The target was a bacterial protein containing a response regulatory domain, and the starting design was a 69-residue minibinder. All structures and changes in binding described here are computational predictions, not experimental observations.

Target sequence: MIILRYLYGSPIYLIKKENPMNDKFMSDKIRVMVIDDEVHMVHLISRMLEGFGFVPIESGSGKNALNILDEMLERDEILPDIITCDISMPNINGYEFLTIVKENPKLAHIPIIMLTAMGQMSEAKHAKEMGASDYITKPFSAMSLVDILREHVSK

Starting design: MDFEELFERLPEEDREALREMAESDEVDDSELQRFQLLVGVVLPDRENLRDPEEQRRFFREFKRWLRSQ

Here is the predicted structure of the unmutated complex.
Amino acid sequence: MIILRYLYGSPIYLIKKENPMNDKFMSDKIRVMVIDDEVHMVHLISRMLEGFGFVPIESGSGKNALNILDEMLERDEILPDIITCDISMPNINGYEFLTIVKENPKLAHIPIIMLTAMGQMSEAKHAKEMGASDYITKPFSAMSLVDILREHVSK
Amino acid sequence: MDFEELFERLPEEDREALREMAESDEVDDSELQRFQLLVGVVLPDRENLRDPEEQRRFFREFKRWLRSQ
């Protein structure tokens, strides 16, 4: 792919690649923050997402996820492109996490997919009302999660 | 779908977890969730079981196969 650049006011074409900063972005891949208090689930979802070409950012709690996002903002680092967040977590649950993120103007743009326990239509509707982009009920297949992530990622 | 191929592609940690699950014919949602994600790790390009009832049946059959090994 050729990238257009200007020289002396005229457009010219440049070879796109180069520059170590692009390695830092993993520039062609979608960053997915994965939040679940079950450590083995975070690792397993992350391994699966890597196989589909995503870049996982893992968090074992809502609090740790907020700390990571705050640090990214303070250091002007690249934010996740999309977040998956389990609803049922101790201390800061998924609803509280969702609310905090959507109330922060610098984070509110990030789509959040809620992972919910089976059979709770009211939970799903509540999450959507609070600003979640979508939800998926457990148990879900790998492809179902990948489809939802691809659907909601701004591209 | 070849159960042996699926199982042999898994790391030992995952194989051991599946052996423990296979000690019972019951399929709980947590076990099913783990199994579905493991299928996705091993076979990322495969369009697979999206129907919950078929997922449970497939996993139950996998458990039976594993116990017979």

The design sat on the target mainly through its third helix. There, binder residues Arg34, Leu37, Leu38 and Val41 covered a largely nonpolar helical surface formed by target His40, Met41, Leu44, Ile45, Arg47 and Met48. Binder Asp29, Leu32 and Gln33 lay against target Pro139, and Gln33 also hydrogen-bonded to the backbone of target Phe140. In the loop after this helix, binder Pro44 met target Phe52, while binder Arg50 touched target Met143 and formed a salt bridge with target Asp147. From the second helix, binder Asp14 paired with target Arg47. Each step below made one edit to the best design so far.

## Step 1: P44F

P44F replaced the binder's loop proline, which rested against target Phe52. When assessed, the variant was predicted to underperform the starting design by a wide margin. It could not be placed on the target with confidence. Aromatic rings often pair well, but this position may have lacked room for one.

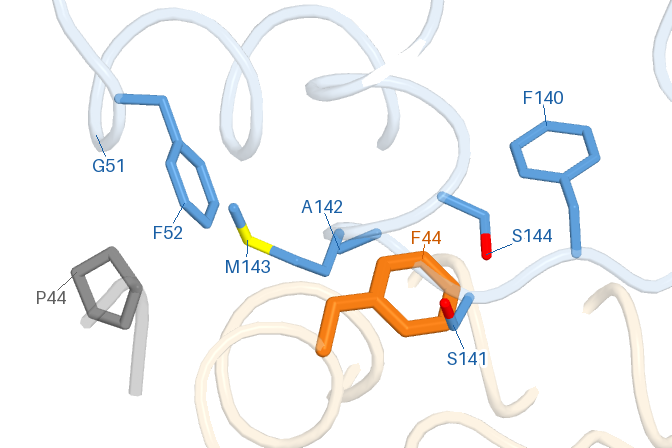
P44F laid onto the earlier design's pose near target Phe52 and Met143, with the old side chain in gray, the new one in orange and target residues in blue. These views use one predicted model apiece and draw its polar contacts as dashes; some don't hold up in repeat predictions, and the text doesn't count them.

## Step 2: P44Q

P44Q exchanged the same proline beside target Phe52 for a flexible, polar residue. The resulting complex was predicted to be tighter than the starting one, and the edit was carried forward. Gln44 kept the Phe52 contact. Binder Val41 moved off target Arg47 and gained Gly51 and Phe52, while binder Arg34 left target His40. Replacing the rigid proline with a slender side chain may have let the end of the helix settle differently.

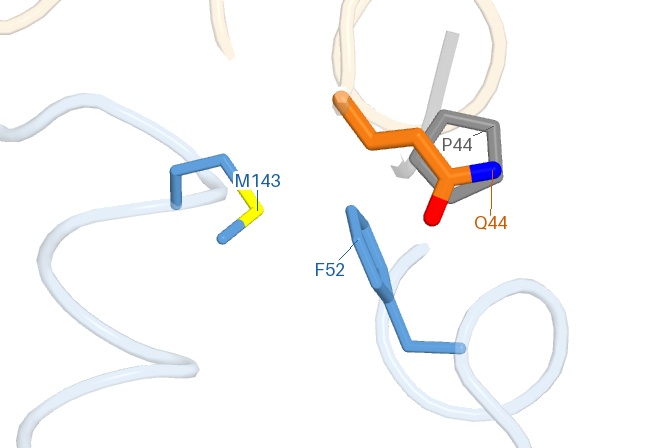
P44Q beside target Phe52 and Met143, with the old binder laid onto the new pose.

## Step 3: Q33V

Q33V removed a binder glutamine that touched target Met41, Pro139 and Phe140 and hydrogen-bonded to the Phe140 backbone. Scoring placed its predicted binding far below that of the best design so far. No reliable binding arrangement emerged. Valine is shorter and has no side-chain amide, so it probably could not supply the bond that held the helix to the target loop.

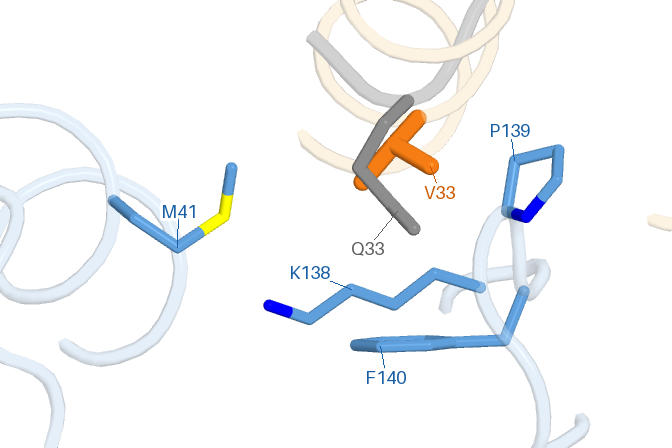
Q33V laid onto the earlier design's pose, with target Met41, Pro139 and Phe140.

## Step 4: E13V

E13V altered the binder's second helix, where Glu13 by then formed a salt bridge with target Arg47. Versus the best design so far, the variant was predicted to be about as good a binder, and it was not kept. Val13 had no persistent contact with the target. The bridge apparently added little, perhaps because binder Asp14 already paired with the same arginine.

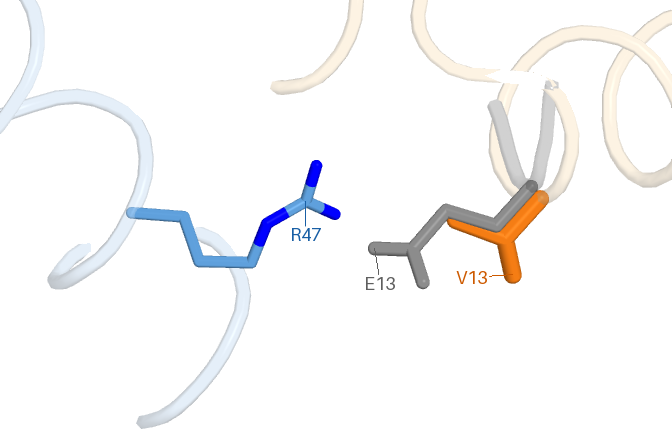
E13V near target Arg47.

## Step 5: R50F

R50F replaced the binder loop arginine that touched target Met143 and paired with Asp147. The variant's predicted grip on the target was much looser than before. Its position on the target was uncertain. A rigid, nonpolar ring may have fitted poorly at this partly polar edge, although this edit alone could not separate that effect from the loss of the charge.

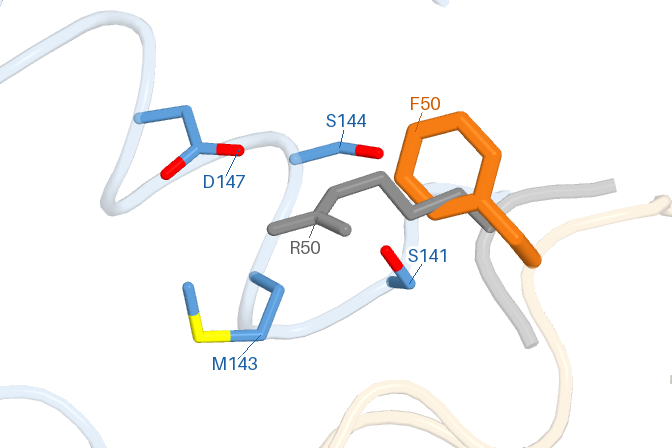
R50F with target Met143, Ser144 and Asp147.

## Step 6: V41D

V41D put a negative charge in place of the binder valine that lay against target Met48, Gly51 and Phe52. On assessment, it was predicted to fall well short of the best design so far. No dependable model of the complex was obtained. Pressing a carboxylate against this nonpolar patch would strip it of water without giving it a partner, which probably explained the loss.

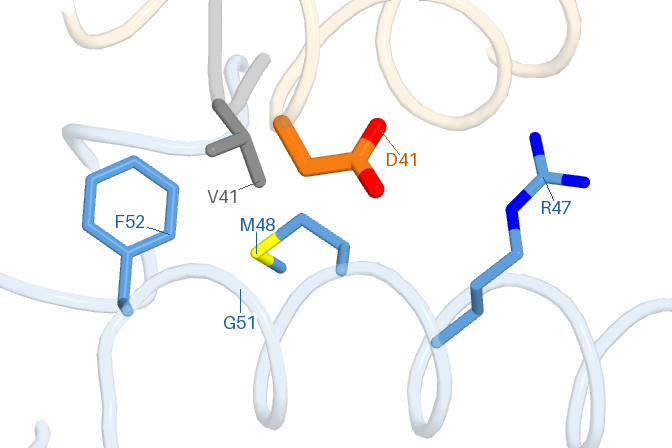
V41D with target Arg47, Met48, Gly51 and Phe52.

## Step 7: Q36N

Q36N shortened a third-helix glutamine of the binder that touched target Ser141. The complex bearing this edit was predicted to be much tighter, and the variant became the best design so far. Asn36 retained Ser141, added contact with target Phe140 and hydrogen-bonded to its backbone. Removing one methylene group appeared to set the amide at the right distance from the loop already held by binder Gln33.

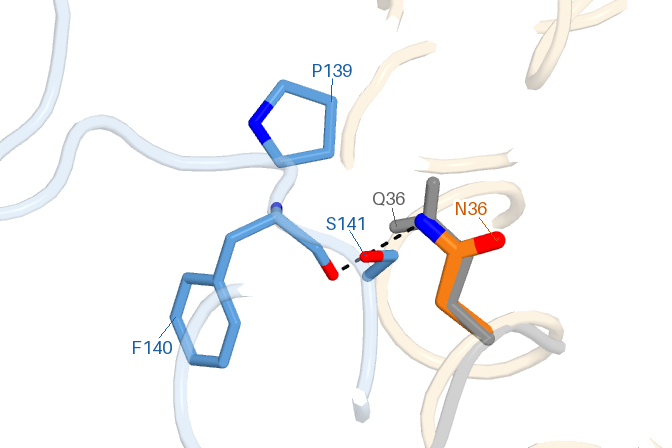
Q36N with target Pro139, Phe140 and Ser141.

## Step 8: L32F

L32F enlarged the binder leucine that rested on target Pro139. In predicted binding, the variant ranked far below the best design so far. Phe32 still met Pro139, but the binder shifted, losing the bridge from its Glu13 to target Arg47 and bringing its Arg50 against target Met143. The larger ring probably could not be accommodated without disturbing the fit elsewhere.

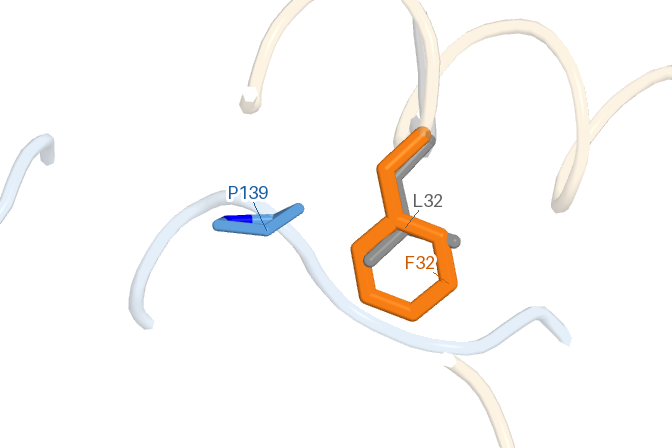
L32F beside target Pro139, with the old binder laid onto the new pose.

## Step 9: V41L

V41L lengthened the binder side chain facing target Met48, Gly51 and Phe52. Compared with the best design so far, the variant was expected to bind about equally well, so valine stayed. Leu41 touched Gly51 and Phe52, but both it and binder Leu37 lost Met48, and the binder's Glu13 bridge opened. Together with V41D, this suggested that nonpolar character mattered more here than exact shape.

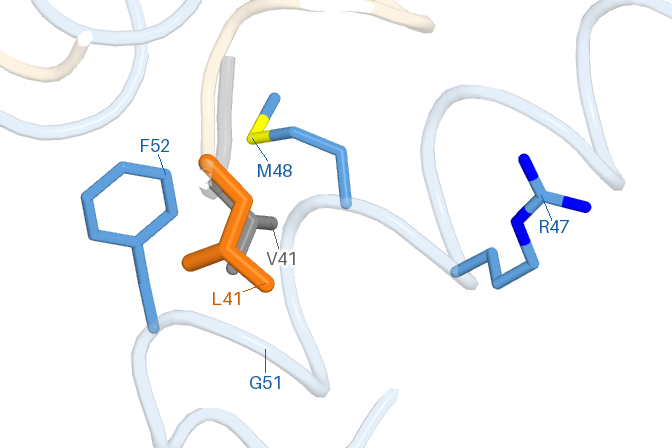
V41L with target Met48, Gly51 and Phe52.

## Step 10: N36E

N36E changed the binder asparagine that touched target Phe140 and Ser141 and bonded to the Phe140 backbone. The modelled grip on the target was far looser than before. The variant had no well-defined placement. Glutamate restored the length of the less favorable glutamine and replaced the amide with a charged group that cannot donate a hydrogen bond, so both reach and chemistry were probably unsuitable.

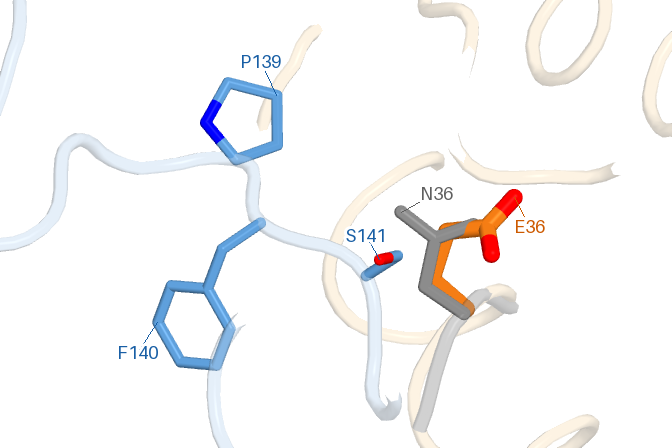
N36E with target Pro139, Phe140 and Ser141.

## Step 11: L37Y

L37Y introduced an aromatic residue where binder Leu37 lay on target Leu44, Ile45 and Met48. The assessment predicted weaker binding than for the best design so far. Tyr37 kept those contacts and also reached target Met41 and Phe140. Binder Arg34 gained target Met41, and the binder's Glu13 bridge was lost. Broader contact thus brought no benefit, possibly because the bulky ring and its hydroxyl suited this nonpolar surface less well.

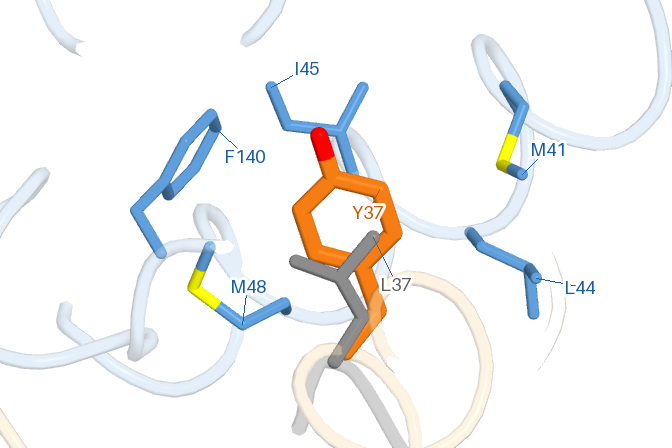
L37Y with target Met41, Leu44, Ile45, Met48 and Phe140.

## Step 12: D14Y

D14Y removed the binder aspartate that formed a salt bridge with target Arg47. The complex was predicted to be looser than with the best design so far. Tyr14 only grazed Arg47, and binder Val41 lost target Phe52. The contrast with E13V suggested that Asp14 was the arginine's more useful partner, though tyrosine's bulk may also have contributed.

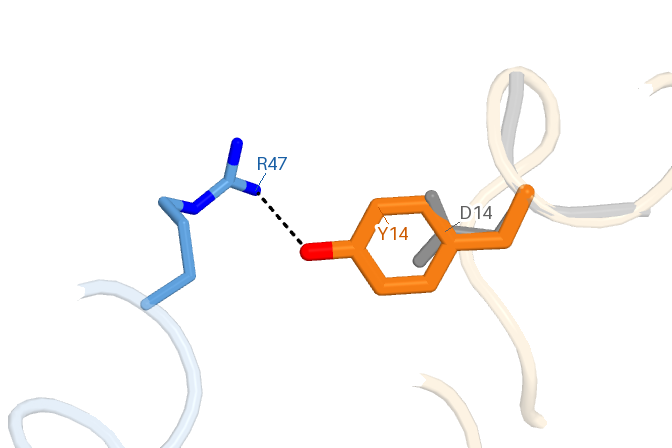
D14Y near target Arg47, with the old binder laid onto the new pose.

## Step 13: D45A

D45A trimmed a binder loop aspartate that touched target Met143. Its computed binding fell far below that of the best design so far. Ala45 made only a glancing contact with target Phe52. Binder Val41 traded target Gly51 for Arg47, binder Leu37 lost target Met48, and the binder's Glu13 bridge disappeared. These scattered changes suggested that Asp45 helped shape the loop and thereby seat the helix.

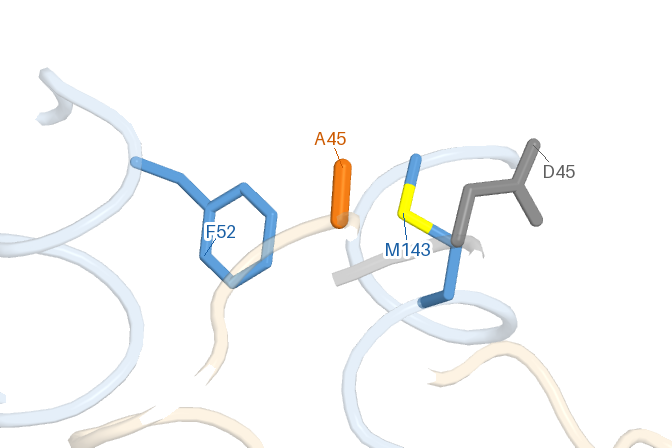
D45A with target Phe52 and Met143.

## Step 14: R50D

R50D reversed the charge of binder Arg50, whose contact at this stage was its salt bridge with target Asp147. Versus the best design so far, the variant was probably an equally good binder in the model, and it was not adopted. Asp50 merely brushed target Ser144. The bridge therefore seemed dispensable, pointing to bulk or nonpolar character as the problem with R50F.

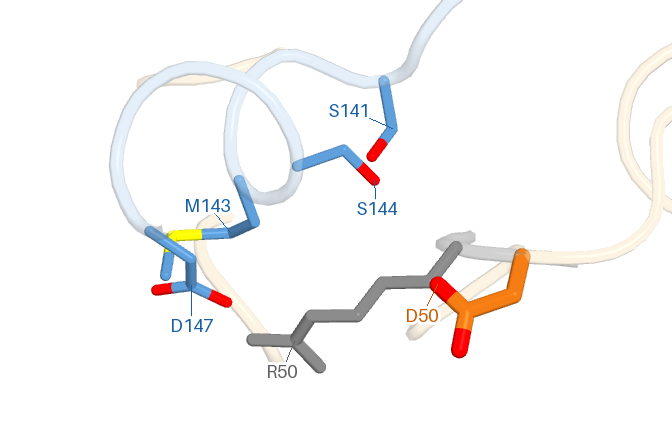
R50D with target Met143, Ser144 and Asp147.

## Step 15: R50S

R50S replaced the same binder partner of target Asp147 with a small, neutral residue. The predicted grip was essentially no tighter or looser than before, and arginine was retained. Ser50 likewise made only faint contact with target Ser144. This position appeared to accept polar residues regardless of charge, as expected for a site largely exposed to water.

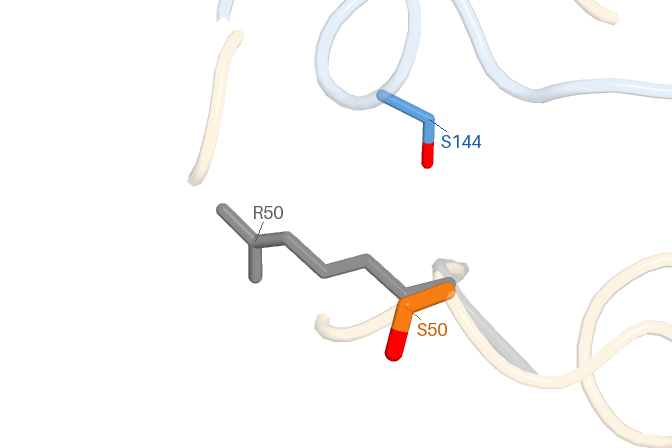
R50S near target Ser144, with the old binder laid onto the new pose.

## Step 16: Q44W

Q44W placed a large aromatic residue where binder Gln44 met target Phe52. When assessed, the variant was predicted to bind much less well than the best design so far. Trp44 touched both Phe52 and target Met143, so the contacts alone did not explain the decline. As with P44F, a bulky ring may have crowded the loop.

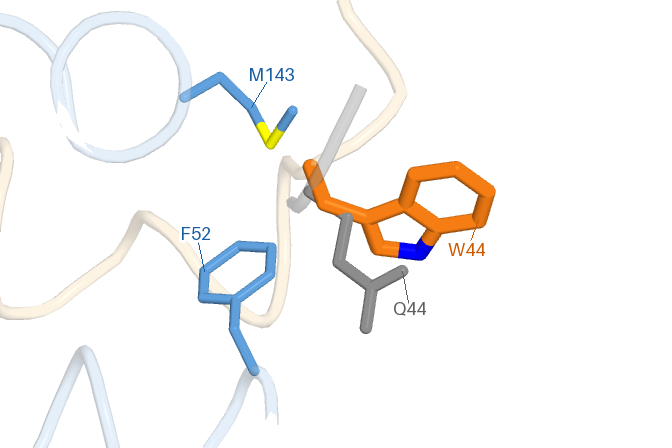
Q44W with target Phe52 and Met143.

## Step 17: Q33M

Q33M substituted a nonpolar side chain of similar length for binder Gln33, which touched target Met41, Pro139 and Phe140 and bonded to the Phe140 backbone. The complex was expected to be much looser than with the best design so far. Met33 touched the same residues but lacked the hydrogen bond, and the binder's Glu13 bridge was also lost. Taken with Q33V, this indicated that filling the space probably could not make up for the amide.

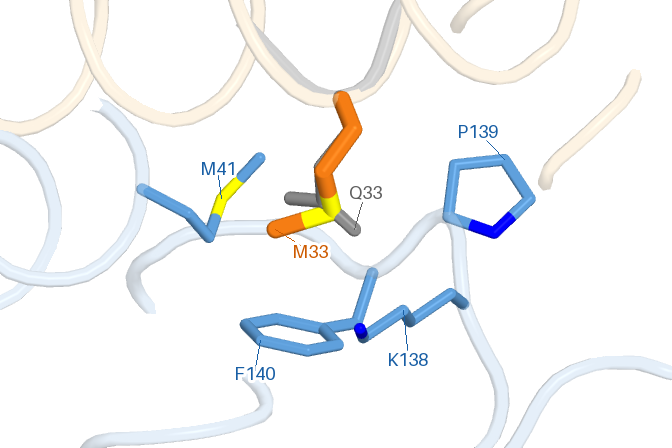
Q33M with target Met41, Pro139 and Phe140.

## Step 18: E13D

E13D kept the charge but shortened binder Glu13, which paired with target Arg47. Scoring placed its predicted binding roughly level with the best design so far, and the edit was set aside. Asp13 held no lasting target contact. As with valine, losing this bridge seemed to cost little.

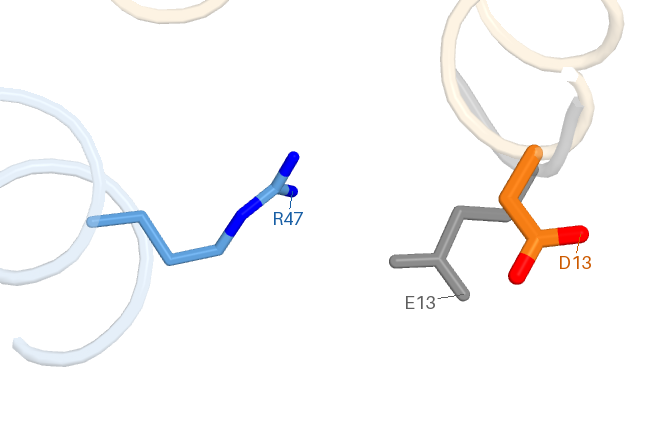
E13D near target Arg47.

## Step 19: A17E

A17E extended a second-helix alanine of the binder that had no consistent target contact. Relative to the best design so far, the variant was predicted to be the stronger binder, and the edit was kept. Glu17 lay against target His40 and hydrogen-bonded to it. The longer side chain probably helped by engaging a polar residue at the rim that binder Arg34 had left after P44Q.

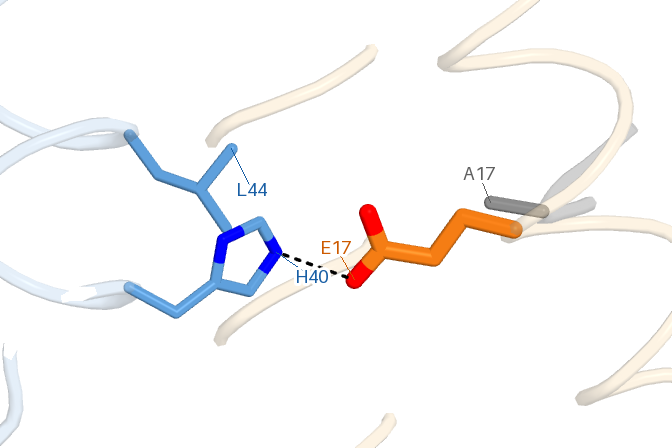
A17E with target His40 and Leu44.

## The best design and what the predictions favored

The best design overall carried A17E+Q36N+P44Q. It was predicted to bind far better than the starting design, and its interface was modelled with confidence.

Final design: MDFEELFERLPEEDREELREMAESDEVDDSELQRFNLLVGVVLQDRENLRDPEEQRRFFREFKRWLRSQ

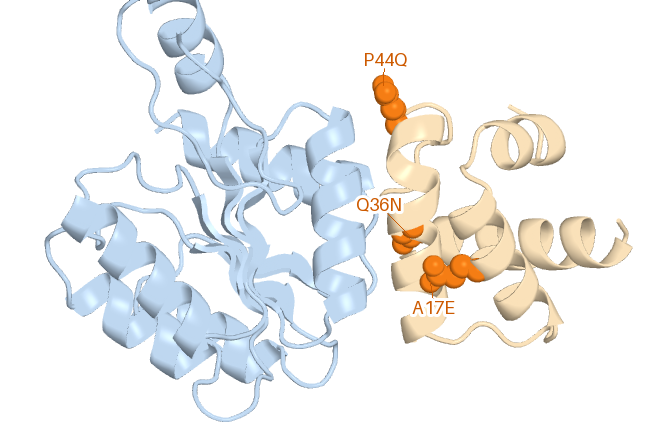
The whole final complex, with the target in pale blue, the binder in pale orange and the side chains that differ from the start as orange spheres.

The predictions favored a helix that combined backbone hydrogen bonding with compact nonpolar packing. At target Phe140, they called for amides of the right length: glutamine at binder position 33 and asparagine at 36. Over target Leu44, Ile45, Met48, Gly51 and Phe52, they favored aliphatic residues, with leucine at binder position 37 and valine or leucine at 41. Leucine also suited binder position 32, against target Pro139.

Around this core, the predictions favored binder Asp14 for target Arg47, binder Glu17 for target His40, and Gln44 and Asp45 in the binder's loop. The salt bridges from binder positions 13 and 50 appeared optional. The edits to avoid were a negative charge at binder position 36 or 41, loss of the amide at 33, trimming of Asp45 to alanine, and aromatic rings at 14, 32, 37, 44 or 50, which lowered predicted binding even where they touched more of the target.